Student: The target is a 3'-5' exonuclease from Cytophagales, possibly just one domain of it.

Its sequence: MYPPSTVKNILFIDIETVSCAPSYEDLADCQKLLWNKKAASLSKTDPEEIRDLFFERAAIYAEFGKVIVIGLGCIKFDHGGEPVLYTHTLSDHHEATLLQKFKNIVEEKYQPENLRFCAHNGKEFDYPYLCRRMLVNGIGLPKALQLTGKKPWEVTHLDTMEMWKFGDKKSFTSLDLLANLFGISSSKSLMDGSQVNHFYYVEKDLASIASYCAQDVVVTAQIYLKLNNWQTIKETSIIFA

The starting design, a 69-residue minibinder: MRMTRREQLEEIRRRIRAGEPVAHDLQALIREFHAELDRRLASPNPDPEEVAEVRRDLSAAVYLLIFYA

Structure prediction before any mutation:
Amino acid sequence: MYPPSTVKNILFIDIETVSCAPSYEDLADCQKLLWNKKAASLSKTDPEEIRDLFFERAAIYAEFGKVIVIGLGCIKFDHGGEPVLYTHTLSDHHEATLLQKFKNIVEEKYQPENLRFCAHNGKEFDYPYLCRRMLVNGIGLPKALQLTGKKPWEVTHLDTMEMWKFGDKKSFTSLDLLANLFGISSSKSLMDGSQVNHFYYVEKDLASIASYCAQDVVVTAQIYLKLNNWQTIKETSIIFA
Amino acid sequence: MRMTRREQLEEIRRRIRAGEPVAHDLQALIREFHAELDRRLASPNPDPEEVAEVRRDLSAAVYLLIFYA
């Protein structure tokens, strides 16, 4: 059973983030003091633990991280009515350039009442992270991300982690676990946050990070389809670009 | 006379600027570029520079689809 044509209005998204600096030692003194307070709130007060926590965890906080990859996916229907999943990744070492490209795409494709983002845990991570980083870079928020003051049920964007809760507020199910449960294959293991920082700052391999991001976009789209009891996209109908 | 991939993309961009519909032709172009990439990768001795060119052109085409359609 094919997904309905309205899925063409969904922009599947995943972001990859890194710490705002290569190491704790590279932070300005005022930033170190602020990070020390954050680390203390996470029960880390030993100097070595504070440094290690920065490299391992700073990327998850928009105040201490930055976006380096934005993965995008959309479903279009071909002449025969077959759904095709197209992916594209935006990546840049310069965060402002990356975020401006993303804004341009969202605003040019924009039909305000129809565009919906879909991300796994996107309502709690991807969407607010993008908003926060755009503001830090002096970039005005696109209309689709003007979420300030909205209640959770007023946000029309989709979140596959939220969709899996079914009222269980304490459910926090990883993308990898859902993919395994539904038999959705990936050609690679999921990258965790400490691996992204390592690939970016140590391996200097932005291309691999972008590739993993594109794979997560595909997995998110396939899970979204499964959560709606719709047929997934055939592997031969997935275009990685 | 056969257009290059770059010329095909520039014609799509011209049509977008003119407000002409492109989605169908762009999907077809993406299929052609993807098939060419698959053919080159299946070759026993693919030229990495030519593969990279096809990948860039495919990426540009998909970018236009996401942006325009």

Where does the binder sit?

Tutor: Its second and third helices lie against strand residues Tyr86, His88 and Ile239, with loop residues His79 and Ala241 and helix residue Ile105 around them. Here, residues numbered above 69 are the target's, and the rest are the binder's. Every structure and every effect on binding is a computed prediction, with nothing measured.

Student: The first variant combines Ile30Met in helix 2 with Leu58Met and Tyr63Leu in helix 3. Ile30 rests on Tyr86, Leu58 grazes Ile239 through Ala241, and Tyr63 lies against His88 and Ile105.

Tutor: Predicted binding is essentially unchanged, so we keep the starting design. Met30 retains Tyr86 and Met58 settles on Ala241, while Leu63 loses Ile105. Gains and losses may cancel.

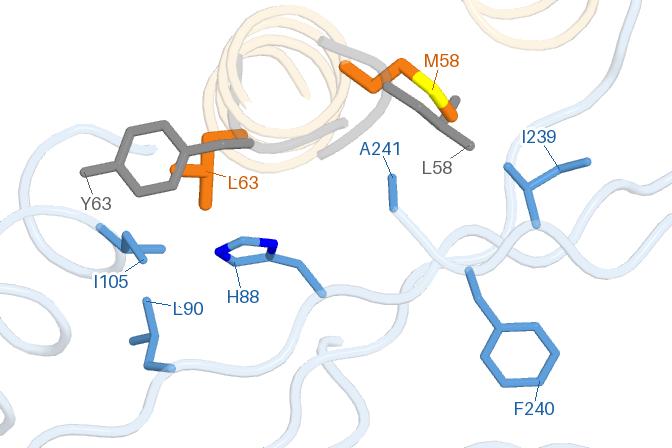
Tyr63Leu and Leu58Met near His88, Ile105 and Ala241, with old side chains gray, new ones orange and target residues blue. These views use one predicted model apiece and draw its polar contacts as dashes; the description keeps to bonds found in a majority of the models.

Student: What about His24Lys, Gln27His and Leu58Ile? His24 contacts His79, while Gln27 only brushes Lys76 through Asp78 and Tyr86.

Tutor: The calculation strongly disfavors them and finds no reliable pose. No single substitution can be blamed.

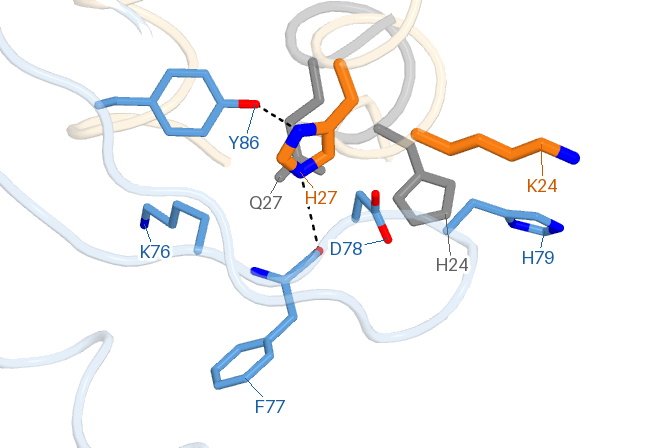
Gln27His and His24Lys near Phe77, Asp78 and His79.

Student: And Ala69Pro, at the binder's tip, which skims Lys76 and Lys109?

Tutor: The prediction is about level, so alanine stays. Proline leans on Lys109, apparently adding little.

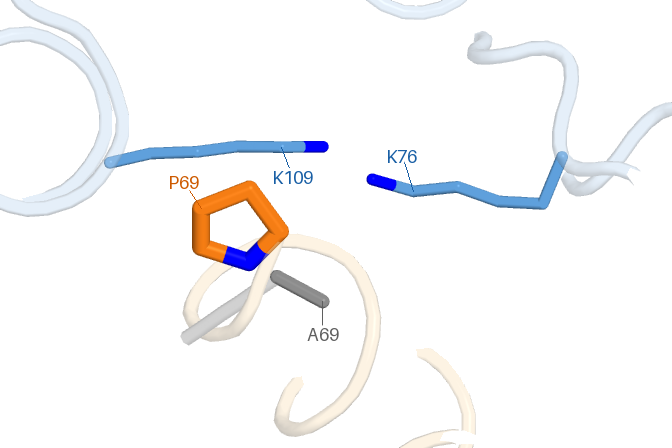
Ala69Pro beside Lys76 and Lys109.

Student: His34 in helix 2 sits against Ile239. How does His34Ile fare?

Tutor: It is predicted to boost binding and becomes the working design. Ile34 keeps that partner, and a hydrophobic side chain probably suits it better than a polar ring. Ile66 also gains contact with Tyr86 and Thr87, and a backbone hydrogen bond to Tyr110.

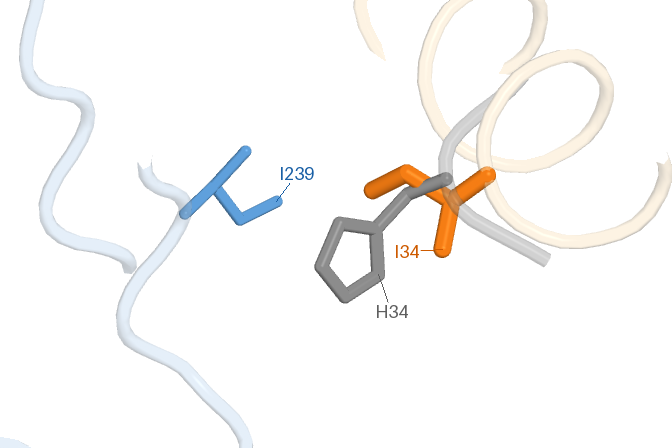
His34Ile beside Ile239.

Student: What does Tyr63Gln do, replacing the ring on His88 and Ile105?

Tutor: It comes out behind in the prediction. Glutamine hydrogen-bonds to His88 but leaves Ile105, and Phe67 and Tyr68 come off Lys109. The new bond may not repay those combined losses.

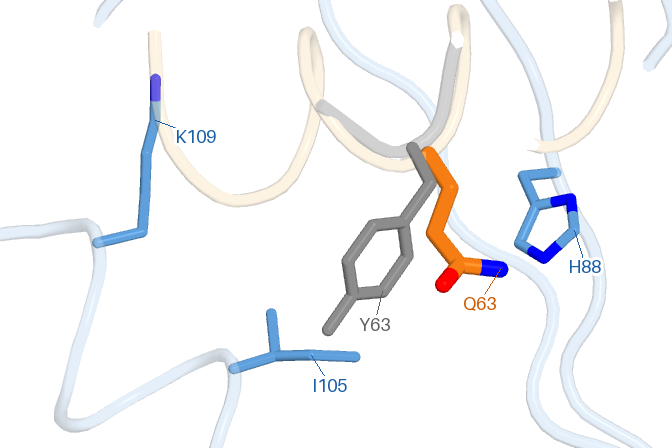
Tyr63Gln near His88, Ile105 and Lys109.

Student: Take Ser59Asp, Leu65Ala and Ile66Trp, all in helix 3. Ser59 hydrogen-bonds to Ala241's backbone, Leu65 covers Lys76 and Tyr86, and Ile66 meets Cys74 and Tyr86 through His88.

Tutor: That is a large predicted loss, with no dependable placement. Aspartate lacks serine's hydroxyl, alanine removes packing, and tryptophan may crowd the strands; any could contribute.

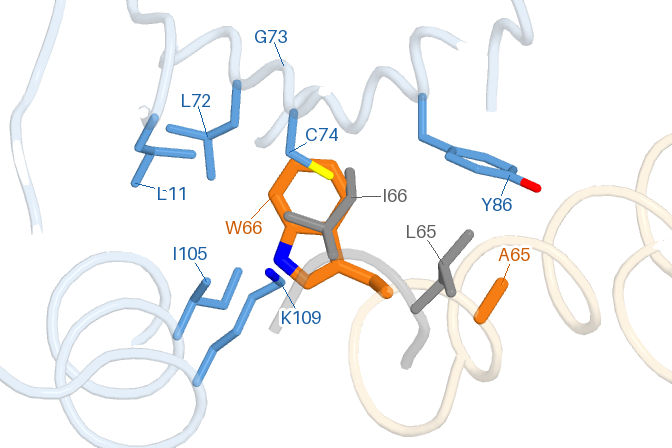
Ile66Trp and Leu65Ala near Leu72, Cys74 and Tyr86.

Student: Back at the tyrosine on His88 and Ile105, what about Tyr63Glu?

Tutor: The calculation calls it roughly even, and tyrosine stays. Glutamate touches both partners, hydrogen-bonds to His88 and forms a salt bridge with Lys101. That charge pairing may explain why it fares better than glutamine.

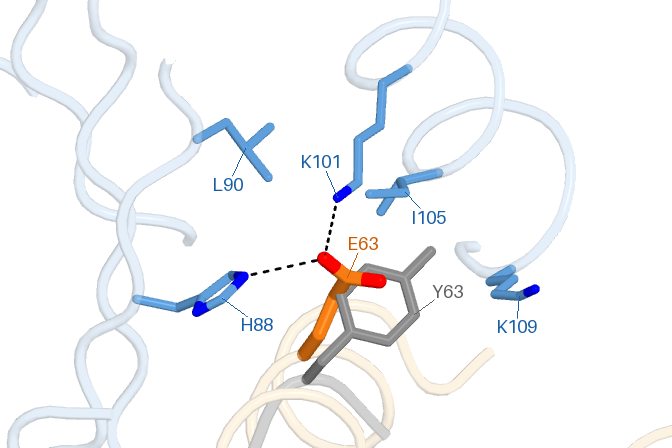
Tyr63Glu near His88, Lys101 and Ile105.

Student: Now Gln27Trp with Ile34Tyr. Gln27 hydrogen-bonds to Phe77's backbone, and Ile34 rests on Ile239.

Tutor: The pair is predicted to diminish binding sharply, leaving the pose uncertain. Two large rings may be more than this face of helix 2 can accommodate.

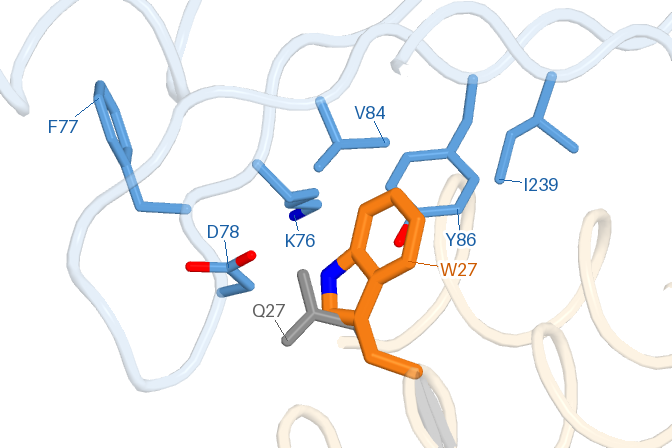
Gln27Trp near Phe77 and Tyr86, overlaid on the working design's pose.

Student: How about Ala23Glu and His24Phe? Ala23 has no lasting contact, and His24 lies on His79.

Tutor: They come out ahead in the prediction, and both join the working design. Phe24 spans Asp78 and His79, Glu23 just grazes Lys76 and Phe77, and Gln27 gains Tyr86. Broader packing on the loop is a plausible cause, though the two effects aren't separated.

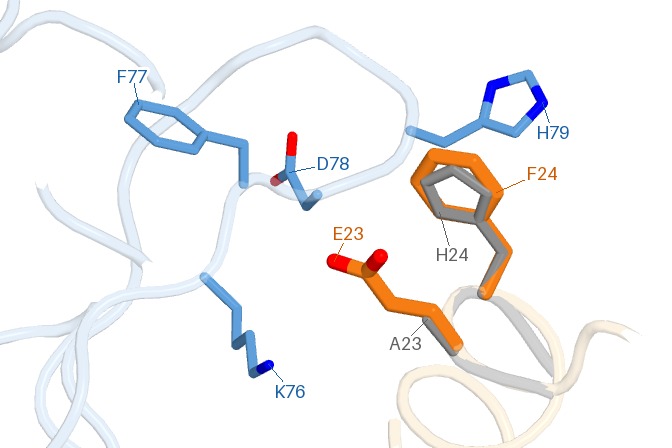
His24Phe and Ala23Glu near Lys76, Asp78 and His79.

Student: Consider Glu23Gln, Ile66Leu and Tyr68Arg. Glu23 makes those light contacts, Ile66 touches Cys74, Tyr86 and Thr87, and Tyr68 hydrogen-bonds to Glu108.

Tutor: This variant is disfavored by the calculation. Leu66 shifts toward Leu72, His88 and Ile105, Gln23 has no steady partner, and Arg68 merely brushes Lys109. Phe24 also leaves the loop, so the cost may be spread around.

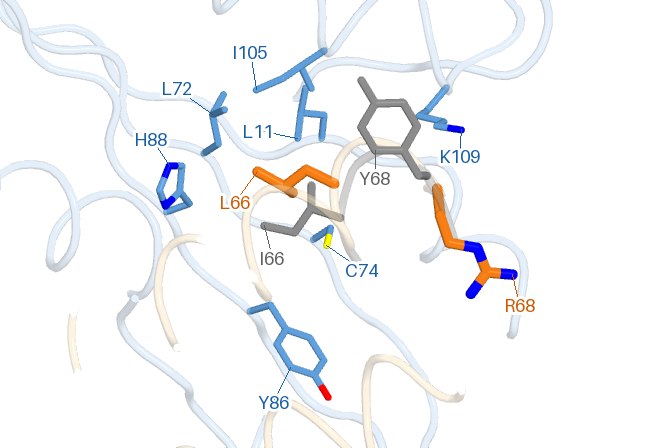
Ile66Leu and Tyr68Arg near Leu72, His88 and Lys109.

Student: And Gln27Arg with Ile34Glu? Gln27 now hydrogen-bonds to both Phe77 and Tyr86, and Ile34 still meets Ile239.

Tutor: They fall far behind in the prediction, without a trustworthy pose. A charge against hydrophobic Ile239 is probably costly, and arginine may be too long for glutamine's bonds.

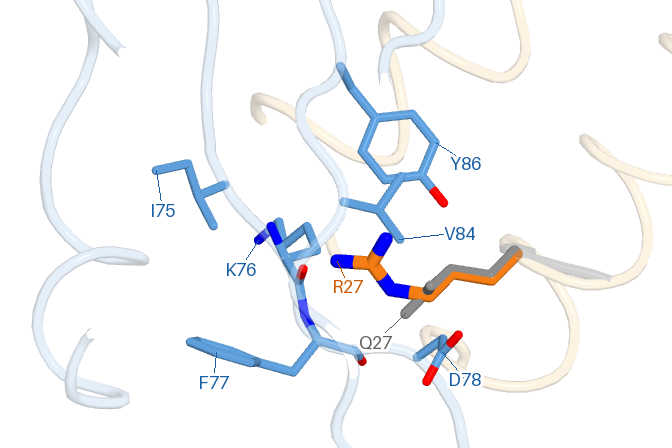
Gln27Arg near Phe77 and Tyr86, overlaid on the working design's pose.

Student: Ile30Phe and Ile34Val change the side chains on Tyr86 and Ile239, respectively. What happens?

Tutor: The predicted loss is large, and the binder has no clear position. Both remain hydrophobic, so shape likely matters: phenylalanine may be too bulky, or valine too short.

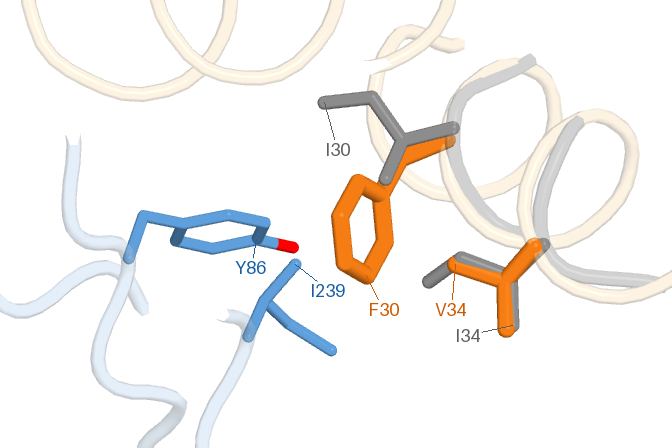
Ile30Phe and Ile34Val near Tyr86 and Ile239, overlaid on the working design's pose.

Student: What of Val62Tyr, where helix 3 meets Tyr86 and Ala241?

Tutor: This one substitution is predicted to diminish binding greatly, and no convincing pose remains. Valine probably fills a space too tight for a ring.

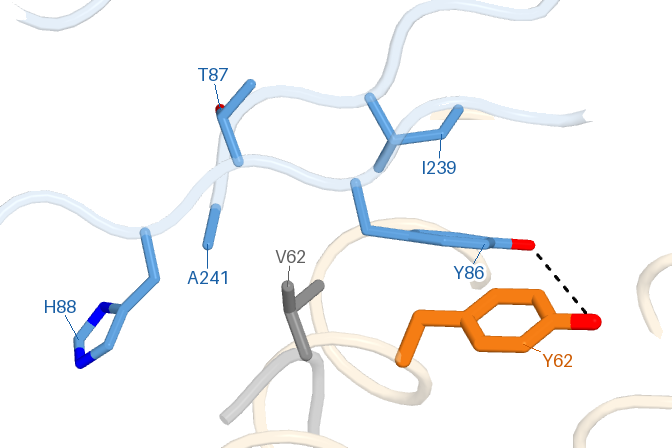
Val62Tyr near Tyr86, His88 and Ala241.

Student: Next come Phe24Ile, Ile34Ala and Ser59Leu, at the contacts with Asp78 and His79, Ile239, and Ala241's backbone, respectively.

Tutor: They are heavily disfavored by the calculation. Ile24 keeps both loop partners, but Ala34 loses Ile239, and Leu59 trades the hydrogen bond for contact with His88. Those two losses are the likelier causes.

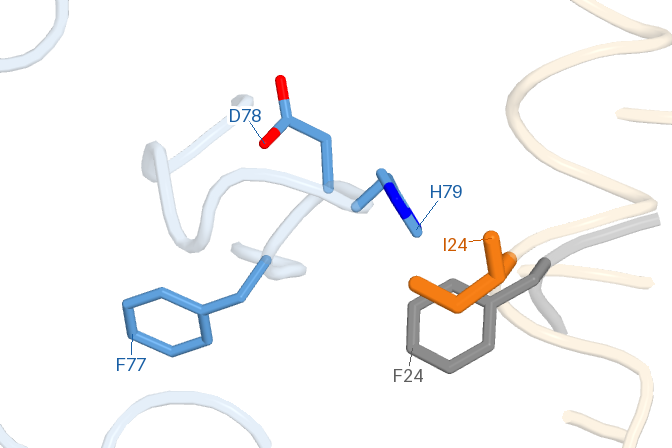
Phe24Ile beside Phe77, Asp78 and His79.

Student: How does Gln27Trp do with Leu58Pro? Gln27 bonds to Phe77 and Tyr86, while Leu58 hardly reaches Ala241.

Tutor: The variant comes out well behind, with no credible predicted pose. Tryptophan likely disrupts glutamine's bonds, and proline, lacking a backbone NH, may distort helix 3.

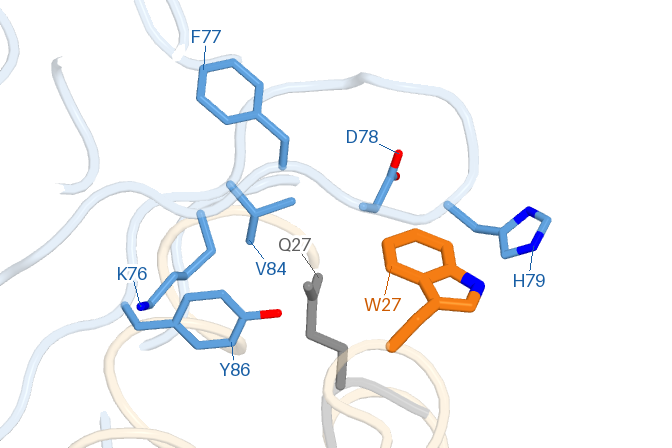
Gln27Trp near Phe77, Asp78 and Tyr86, overlaid on the working design's pose.

Student: And Phe24Asp with Gln27Ser, replacing the ring on Asp78 and His79 and that same glutamine?

Tutor: The calculation gives a steep loss. Asp24 holds only His79 and may be repelled by Asp78. Ser27 barely reaches Tyr86 and seems too short for either hydrogen bond.

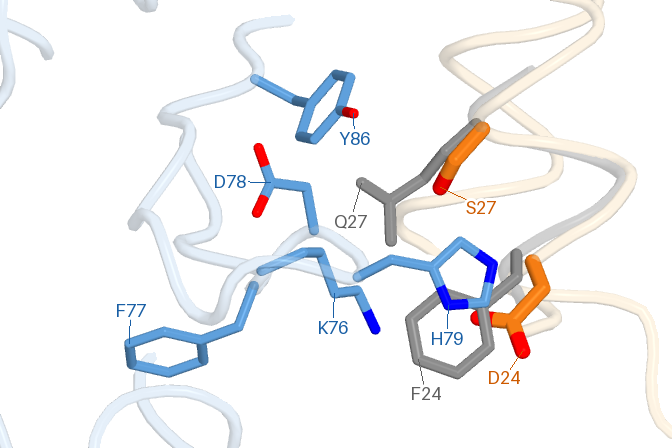
Gln27Ser and Phe24Asp near Asp78, His79 and Tyr86.

Student: What about Met1Ser, Tyr63Glu and Ile66Met? Met1 has no steady contact, Tyr63 lies on His88 and Ile105, and Ile66 on Cys74, Tyr86 and Thr87.

Tutor: They give a predicted gain, and all are kept. Met66 retains those partners and adds Leu72, Gly73 and His88, while Phe67 also reaches His88. Ser1 stays clear of the target, and Glu63 only skims His88. Flexible methionine spreading across the strands is the likeliest reason, although it isn't tested alone.

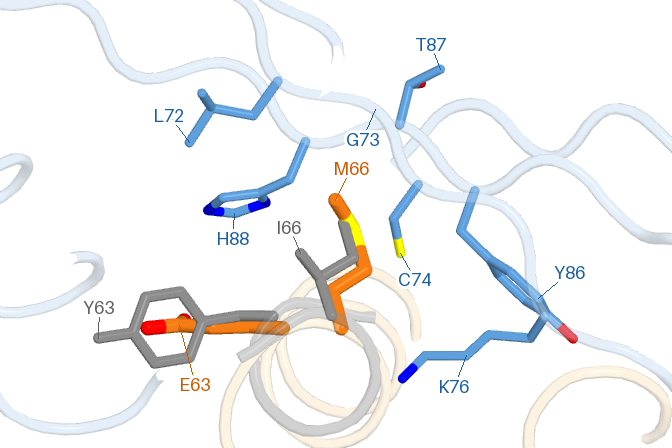
Ile66Met and Tyr63Glu near Leu72, Cys74, Tyr86 and His88.

Student: Which design is best overall?

Tutor: That one, carrying Met1Ser, Ala23Glu, His24Phe, His34Ile, Tyr63Glu and Ile66Met. It is predicted to bind far better than the start, with a confidently modelled interface.

Its sequence: SRMTRREQLEEIRRRIRAGEPVEFDLQALIREFIAELDRRLASPNPDPEEVAEVRRDLSAAVELLMFYA

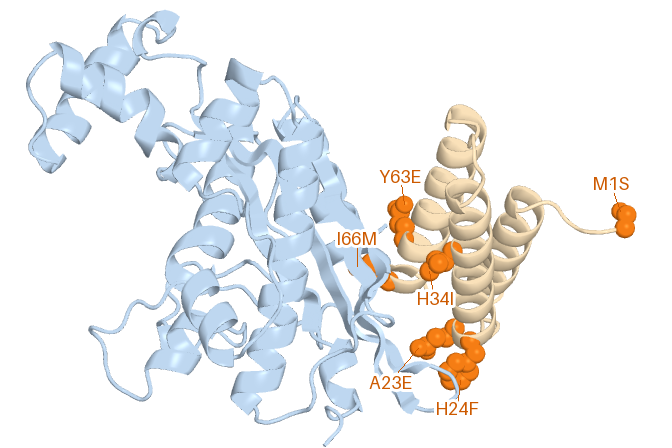
The final complex, with the target pale blue, the binder pale orange and side chains that differ from the start as orange spheres.

Student: So what does this target want from a binder?

Tutor: The predictions favor well-fitted hydrophobic side chains across its strands: Ile30, compact Val62 and Leu65 around Tyr86, Ile34 on Ile239, and flexible Met66 reaching from Leu72 to His88, with Phe67 alongside on Ile105. At the edges, they favor Phe24 on Asp78 and His79, and hydrogen bonds from Gln27 and Ser59 to the backbones of Phe77 and Ala241. Position 63 accepts tyrosine or glutamate more readily than glutamine.

The clearest thing to avoid is a large ring at 62. The calculation also disfavors variants that replace Gln27 or Ser59, put rings at 30 or 66, or make Ile34 smaller, charged or aromatic, though those warnings all come from combined substitutions.